Side-chain substitutions in a nanobody designed against a thioredoxin-like protein

The target was a thioredoxin-like fold domain-containing protein from Gammaproteobacteria, with the sequence: MKKITVYGSGCAACHKLKKLVENLIKENNVTAEVQYSDNFAEMAKLGILSVPAIAIDGQVKSSGSIPKRDEILKWLI

The starting nanobody, numbered sequentially along its chain, had the sequence: QVQLAETGGGLVQPGGARTLSCAASESIDRFFVIGWYRQAPGKPRELVAEISSGGGTSYGDSLKGRFTISRDNAANTVNLQMNNLAPEDTALYYCNAWLQRDDFFYAYWGQGTQVTVSS

The predicted pose of the binder on its target:
Amino acid sequence: MKKITVYGSGCAACHKLKKLVENLIKENNVTAEVQYSDNFAEMAKLGILSVPAIAIDGQVKSSGSIPKRDEILKWLI
Amino acid sequence: QVQLAETGGGLVQPGGARTLSCAASESIDRFFVIGWYRQAPGKPRELVAEISSGGGTSYGDSLKGRFTISRDNAANTVNLQMNNLAPEDTALYYCNAWLQRDDFFYAYWGQGTQVTVSS
Repeated sequence: MKKITVYGSGCAACHKLKKLVENLIKENNVTAEVQYSDNFAEMAKLGILSVPAIAIDGQVKSSGSIPKRDEILKWLI
Repeated sequence: QVQLAETGGGLVQPGGARTLSCAASESIDRFFVIGWYRQAPGKPRELVAEISSGGGTSYGDSLKGRFTISRDNAANTVNLQMNNLAPEDTALYYCNAWLQRDDFFYAYWGQGTQVTVSS
């Protein structure tokens, strides 16, 4: 089971990424735990300089953008 | 290109006090959140204090109420009052701020100011 964290600050793009991930999980029957974090101290530890960002199993995959659907799926499957 | 500049570092005796100031190239009211982090040699960077645009504050777990963050709109600075300093407070102190641009938020960091508490 993958652990997915979407890092954000309540921004519109941050909500869009969260919804995109949730939809992809549902549509593809992926077994994953999804959380949303606005913890700036955690972001500092991970070297995140822009949000939205997405980390999977503790590894930052993207920041400062909303990745394409296919790219996210590759990380999940 | 937000610029953040820290001042107020230096050598201090145990039990002493010190105020750090972070000056910003933009109005401090533009930042979603602005605050202070510190990093001692060989340790990860940790939150000291932060203040949001709404005035809410948050502090690192281990500070025992000794530190206070505040805004000074007249000087356009965010200040960290540090009291009862101990050798474990020795670190490089960084100002950090998050600013919204369009649909995204971006982090900016100062160069840091060294605080050294003699043992």

All structures and effects on binding were predictions drawn from computer-modelled interfaces, and none was measured.

The first variant changed the nanobody's phenylalanine 104 to leucine, in the CDR3 loop, and computed binding went down sharply. Phe104 had rested against target residues Ala13, Pro52, Gly64 and Ser65, whereas the leucine variant could not be placed reliably on the target. Leucine is also hydrophobic, so the loss suggested that this patch needed the breadth of an aromatic ring, which can lie flat against proline and glycine. The starting design remained the running best.

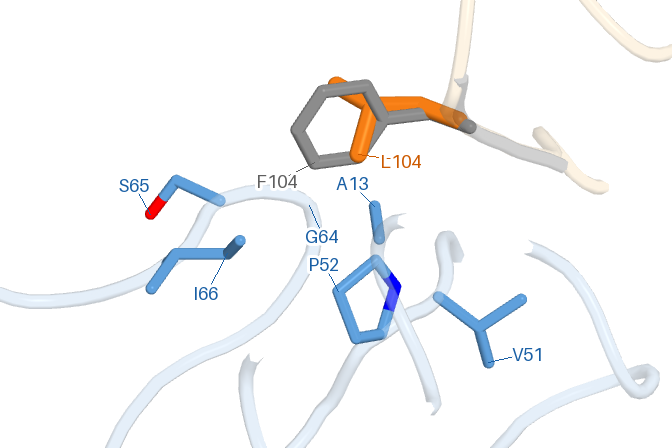
Phenylalanine 104 to leucine, with the old side chain in gray, the new one in orange, and target residues including Ala13, Pro52, Gly64 and Ser65 in blue. These views use one predicted model apiece and draw its polar contacts as dashes; the description keeps to bonds found in a majority of the models.

Changing tryptophan 98 to tyrosine, also in CDR3, gave a far poorer predicted binder than the running best. Trp98 had covered a largely nonpolar surface formed by the target's Phe40, Met43, Leu49, Ser50 and Val51. With tyrosine, the model found no convincing arrangement of the complex. The smaller ring probably covered too little of this surface.

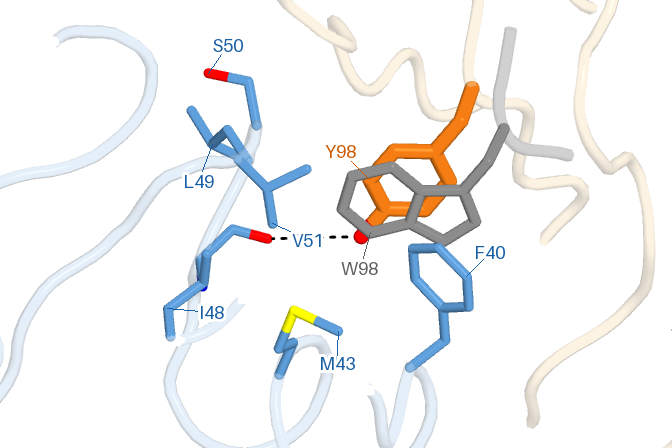
Tryptophan 98 to tyrosine, beside target residues Phe40, Met43 and Ile48 to Val51.

The substitution of tryptophan 98 to phenylalanine was predicted to be severely damaging. The contacts of the indole with the target's Phe40, Met43 and Leu49 to Val51 again gave way to an uncertain binding mode. Because phenylalanine has no hydroxyl, the tyrosine result was unlikely to reflect polarity alone, and the loss of the fused ring offered a common explanation.

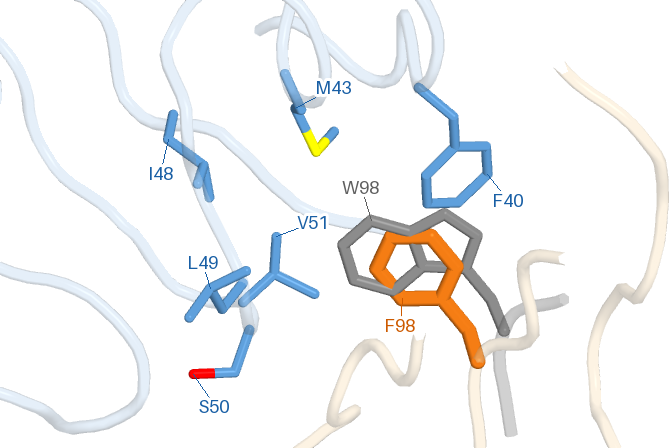
Tryptophan 98 to phenylalanine, with target residues including Phe40, Met43 and Leu49.

Reducing tryptophan 98 to glycine made the nanobody much less likely to bind, by the model. No side chain remained to span the target surface between Phe40 and Val51, and no dependable complex emerged. Glycine may also have loosened the base of CDR3, although lost packing could account for all the substitutions at this position.

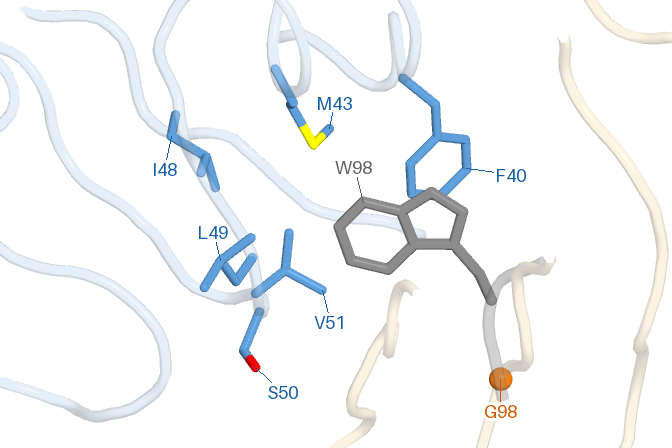
Tryptophan 98 to glycine, shown with target residues Phe40, Met43 and Ile48 to Val51.

In CDR2, the substitution of serine 58 to lysine raised computed binding. Neither side chain made a consistent contact with the target, so the contacts did not explain the gain. The variant became the running best, and Lys58 was carried forward.

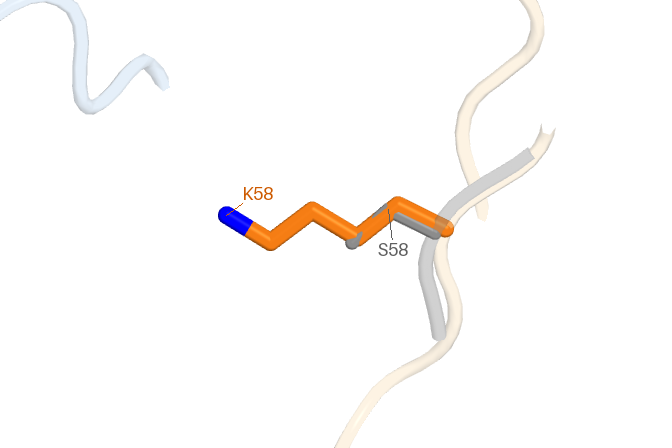
Serine 58 to lysine, with no target residue near enough to be drawn.

On this background, changing tyrosine 106 to phenylalanine in CDR3 was predicted to be tolerated, with little difference from the running best. Both rings lay against the target's Ser50, which implied that the hydroxyl contributed little. Tyr106 was retained.

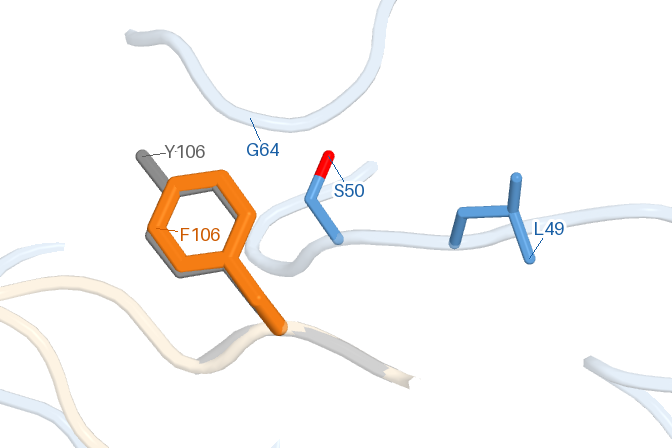
Tyrosine 106 to phenylalanine, near target residues Leu49, Ser50 and Gly64.

Phenylalanine 104 to leucine, now combined with Lys58, was expected to give a much weaker binder. This time the contacts could be compared directly: Leu104 still touched the target's Pro52 and Gly64 but no longer reached Ala13 or Ser65. The smaller footprint supported the inference that a branched aliphatic side chain could not span the patch as the ring had.

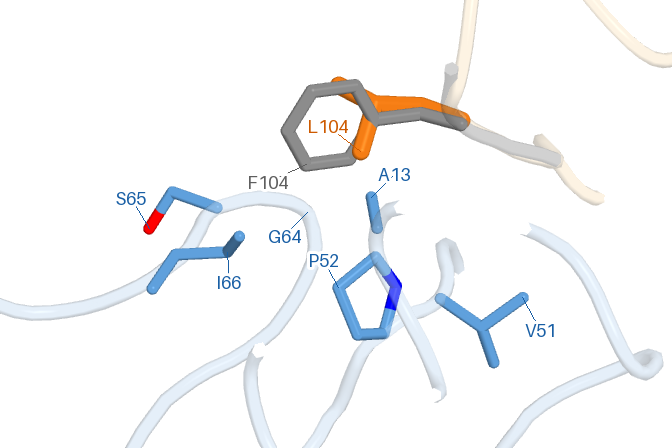
Phenylalanine 104 to leucine, with target residues including Ala13, Pro52, Gly64 and Ser65.

When tryptophan 98 to phenylalanine was repeated in the presence of Lys58, computed binding fell steeply. Tryptophan had joined the target's helical Phe40 and Met43 to the loop at Leu49 to Val51, while phenylalanine left the position of the nanobody unresolved. The gain from Lys58 evidently did not make up for the smaller ring.

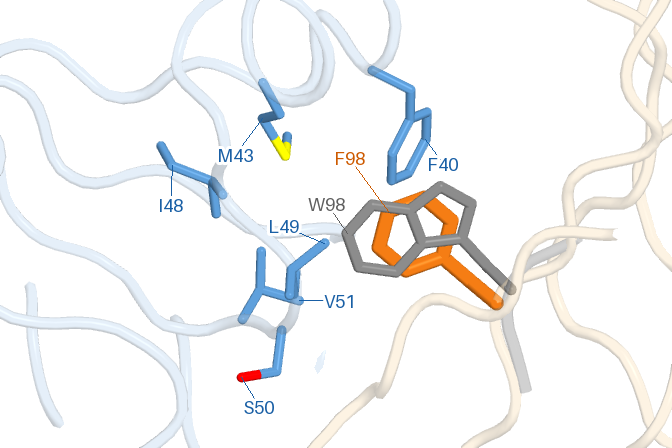
Tryptophan 98 to phenylalanine, alongside target residues Phe40, Met43 and Ile48 to Val51.

The variant that changed phenylalanine 104 to asparagine was a far poorer predicted binder. It yielded no trustworthy complex to set against the ring's contacts with the target's Ala13, Pro52, Gly64 and Ser65. A short amide offers little nonpolar area and is costly to withdraw from water, so this result, like that for leucine, pointed to a need for a broad hydrophobic face.

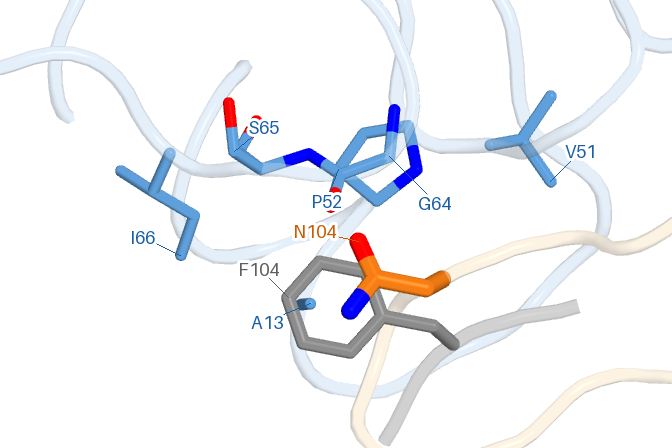
Phenylalanine 104 to asparagine, with the variant superimposed on the earlier design's pose, near target residues Ala13, Pro52, Gly64 and Ser65.

Lengthening the neighbouring CDR3 residue, aspartate 103, to glutamate left computed binding essentially unchanged. Asp103 had touched the target's Ala12 and Ala13 and formed a hydrogen bond between its own backbone and that of Ala13. Glu103 kept only the packing against Ala13. This edge of the interface appeared to accept some rearrangement, and Asp103 stayed in the running best.

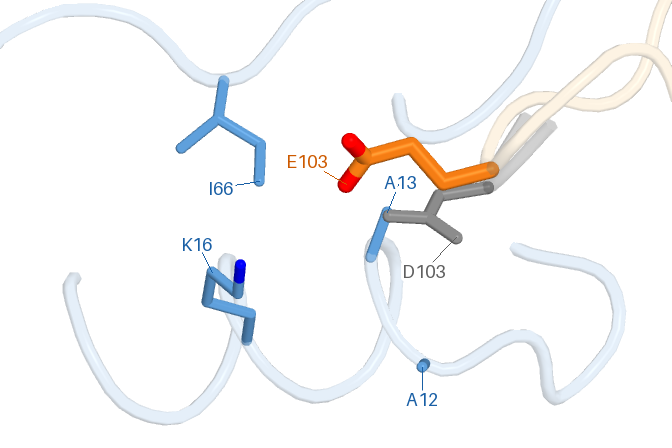
Aspartate 103 to glutamate, beside target residues Ala12, Ala13, Lys16 and Ile66.

Changing alanine 107 to arginine, near the end of CDR3, was predicted to be highly damaging. Ala107 had sat against the target's Leu49, with a hydrogen bond joining their backbones, but the arginine variant had no well-defined placement. Such pairing holds two chains close together, and a long, charged side chain probably could not be accommodated where a methyl group had fitted.

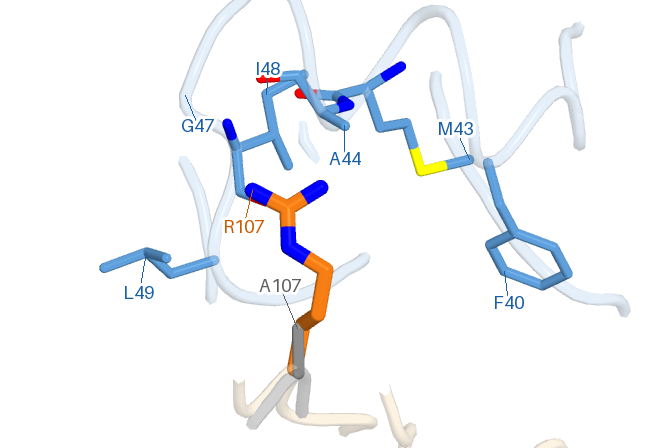
Alanine 107 to arginine, with target residues including Phe40, Met43, Ala44 and Leu49.

With tyrosine 106 changed to proline, the model judged the nanobody far less likely to bind. Tyr106 had leaned on the target's Ser50, and the proline variant could not be positioned with confidence. The flanking nanobody residues, Phe105 and Ala107, had formed backbone hydrogen bonds to the target's Val51 and Leu49. Proline may have distorted this paired segment, although it also removed the ring that phenylalanine had preserved, and the two effects could not be separated.

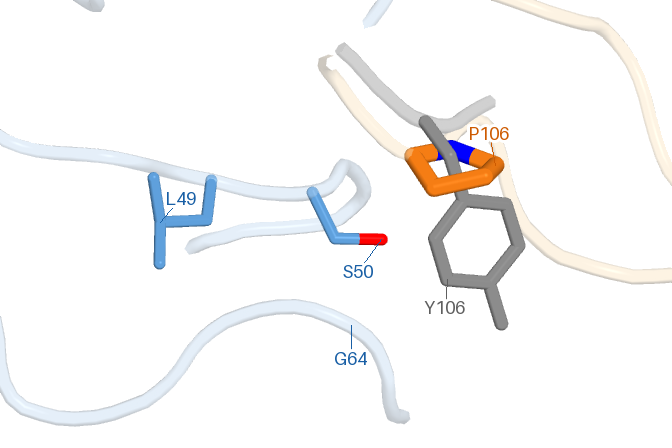
Tyrosine 106 to proline, shown with target residues Leu49, Ser50 and Gly64.

In CDR1, the substitution of phenylalanine 32 to tyrosine was predicted to be advantageous. In the running best, Phe32 had contacted the target's Phe40. Tyr32 kept that contact and also lay against the target's Ser9, forming a hydrogen bond to it. A hydroxyl plausibly suited a site next to a polar residue, although this comparison did not establish the hydrogen bond as the cause. The variant, carrying Tyr32 and Lys58, became the running best.

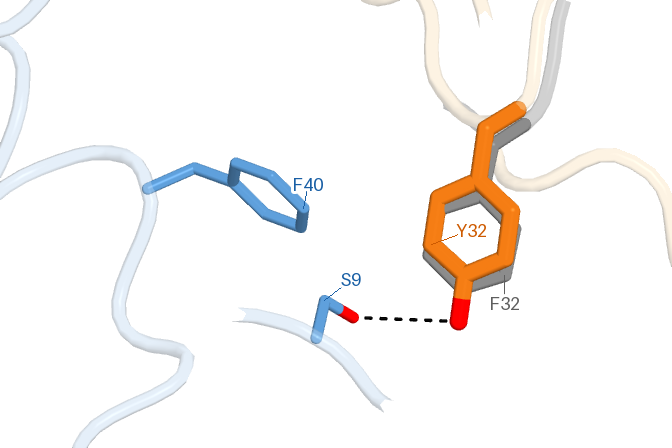
Phenylalanine 32 to tyrosine, near target residues Ser9 and Phe40.

Changing phenylalanine 105 to leucine in CDR3 produced a better predicted binder. Phe105 had touched the target's Cys11 and Val51. Leu105 lost the contact with Cys11 but kept both the packing and the backbone hydrogen bond with Val51. No new contact accounted for the gain, though the smaller side chain may have fitted more easily beside the paired backbones. Leu105 joined Tyr32 and Lys58 in the running best.

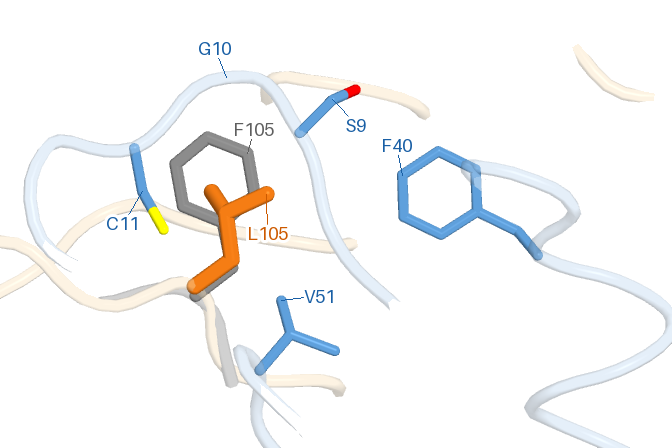
Phenylalanine 105 to leucine, among target residues Ser9, Gly10, Cys11, Phe40 and Val51.

Aspartate 103 to glutamate was then tried on this design, and the variant was expected to bind about as well as the running best. Here both residues contacted the target's Ala12 and Ala13 and formed backbone hydrogen bonds with them, and Glu103 also reached the target's Lys16 in a salt bridge. Ion pairs at a protein surface often barely repay the cost of displacing water and ordering side chains, which may explain the lack of benefit. Asp103 was kept.

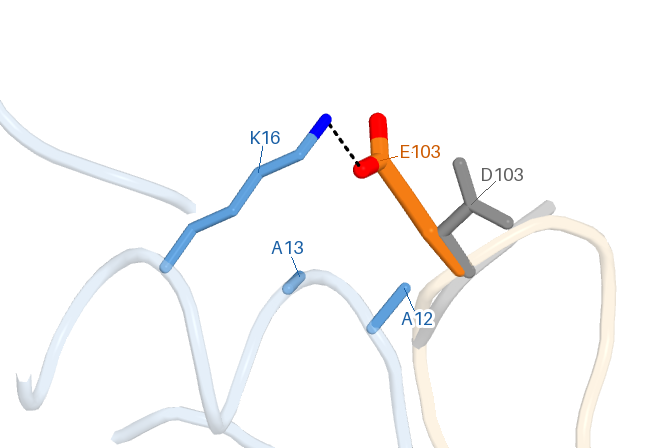
Aspartate 103 to glutamate, with target residues Ala12, Ala13 and Lys16.

Shortening the nanobody's tyrosine 32 to serine made no appreciable difference to computed binding. Tyr32 had been hydrogen-bonded to the target's Ser9 and, in this design, had rested on Gly10 and Phe40, whereas Ser32 had no persistent contact. Neither the ring nor the bond to Ser9 therefore seemed essential. Tyrosine and serine both carry a hydroxyl, so the position may simply have favored some polarity, but the contacts did not settle the matter. Tyr32 remained in place.

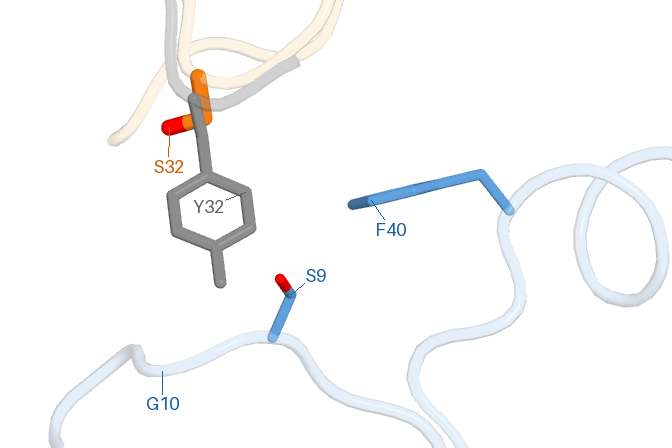
Tyrosine 32 to serine, beside target residues Ser9, Gly10 and Phe40.

The CDR3 substitution of glutamine 100 to glutamate was predicted to be neutral. Gln100 had only grazed the target's Gly10, and Glu100 was similarly marginal against Cys11 and Ala12. The added charge presumably lay too far toward the periphery to matter, and it was not carried forward.

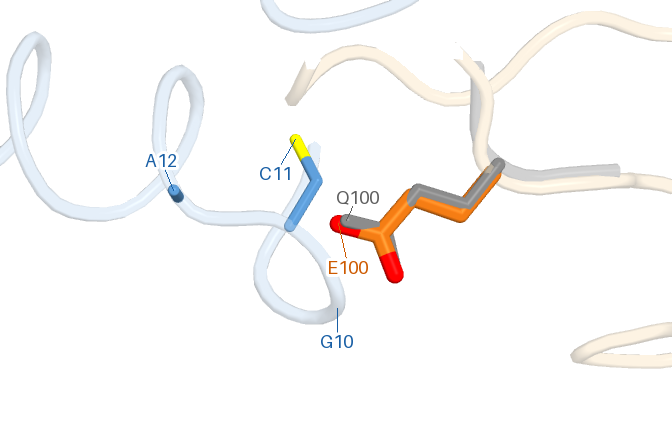
Glutamine 100 to glutamate, near target residues Gly10, Cys11 and Ala12.

Computed binding held roughly steady when glutamate 50 was changed to serine in CDR2. Glu50 had brushed the target's Phe40, and Ser50 made no lasting contact, suggesting that neither the length nor the charge of this side chain contributed much. The running best was unchanged.

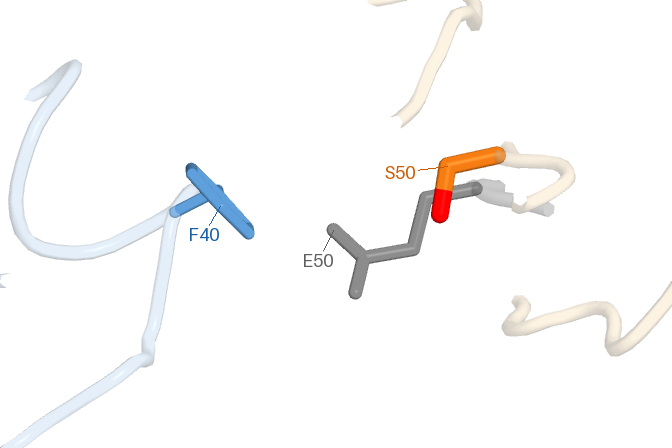
Glutamate 50 to serine, shown with target residue Phe40.

The best design overall combined phenylalanine 32 to tyrosine, serine 58 to lysine and phenylalanine 105 to leucine. It was expected to be a far stronger binder than the starting nanobody, and its interface was modelled with confidence. Its sequence was: QVQLAETGGGLVQPGGARTLSCAASESIDRFYVIGWYRQAPGKPRELVAEISSGGGTKYGDSLKGRFTISRDNAANTVNLQMNNLAPEDTALYYCNAWLQRDDFLYAYWGQGTQVTVSS

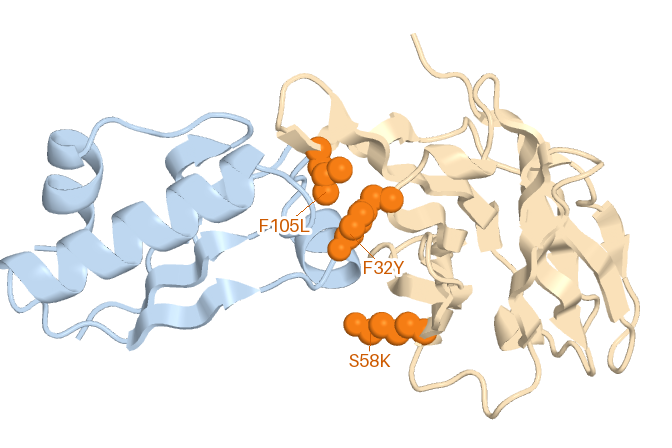
The whole final complex, with the target in pale blue, the nanobody in pale orange, and the substituted side chains Tyr32, Lys58 and Leu105 as orange spheres.

Taken together, the predictions favored an interface carried mainly by CDR3. They called for tryptophan at nanobody position 98, across the target's Phe40, Met43 and Ile48 to Val51, and for phenylalanine at position 104, against Ala13, Pro52, Gly64 and Ser65. They also favored backbone pairing of nanobody residues 105 and 107 with the target's Val51 and Leu49, with leucine preferred to phenylalanine at 105, either tyrosine or phenylalanine at 106, and a small alanine at 107. The nanobody's Val33 and its framework residues Tyr37, Leu47 and Trp109 met the target helix bearing Phe40, Ala41 and Ala44, with Tyr37 hydrogen-bonded to its backbone, but these positions were not varied.

At the margins, the predictions favored tyrosine over phenylalanine at nanobody position 32, where serine did about as well as tyrosine, and lysine at 58 for reasons the contacts did not reveal. Positions 50, 100 and 103 accepted the polar substitutions tried without benefit, even when a salt bridge formed. The changes to avoid, by the model, were smaller side chains at 98 or 104, even hydrophobic ones, proline at 106, and a bulky, charged residue at 107.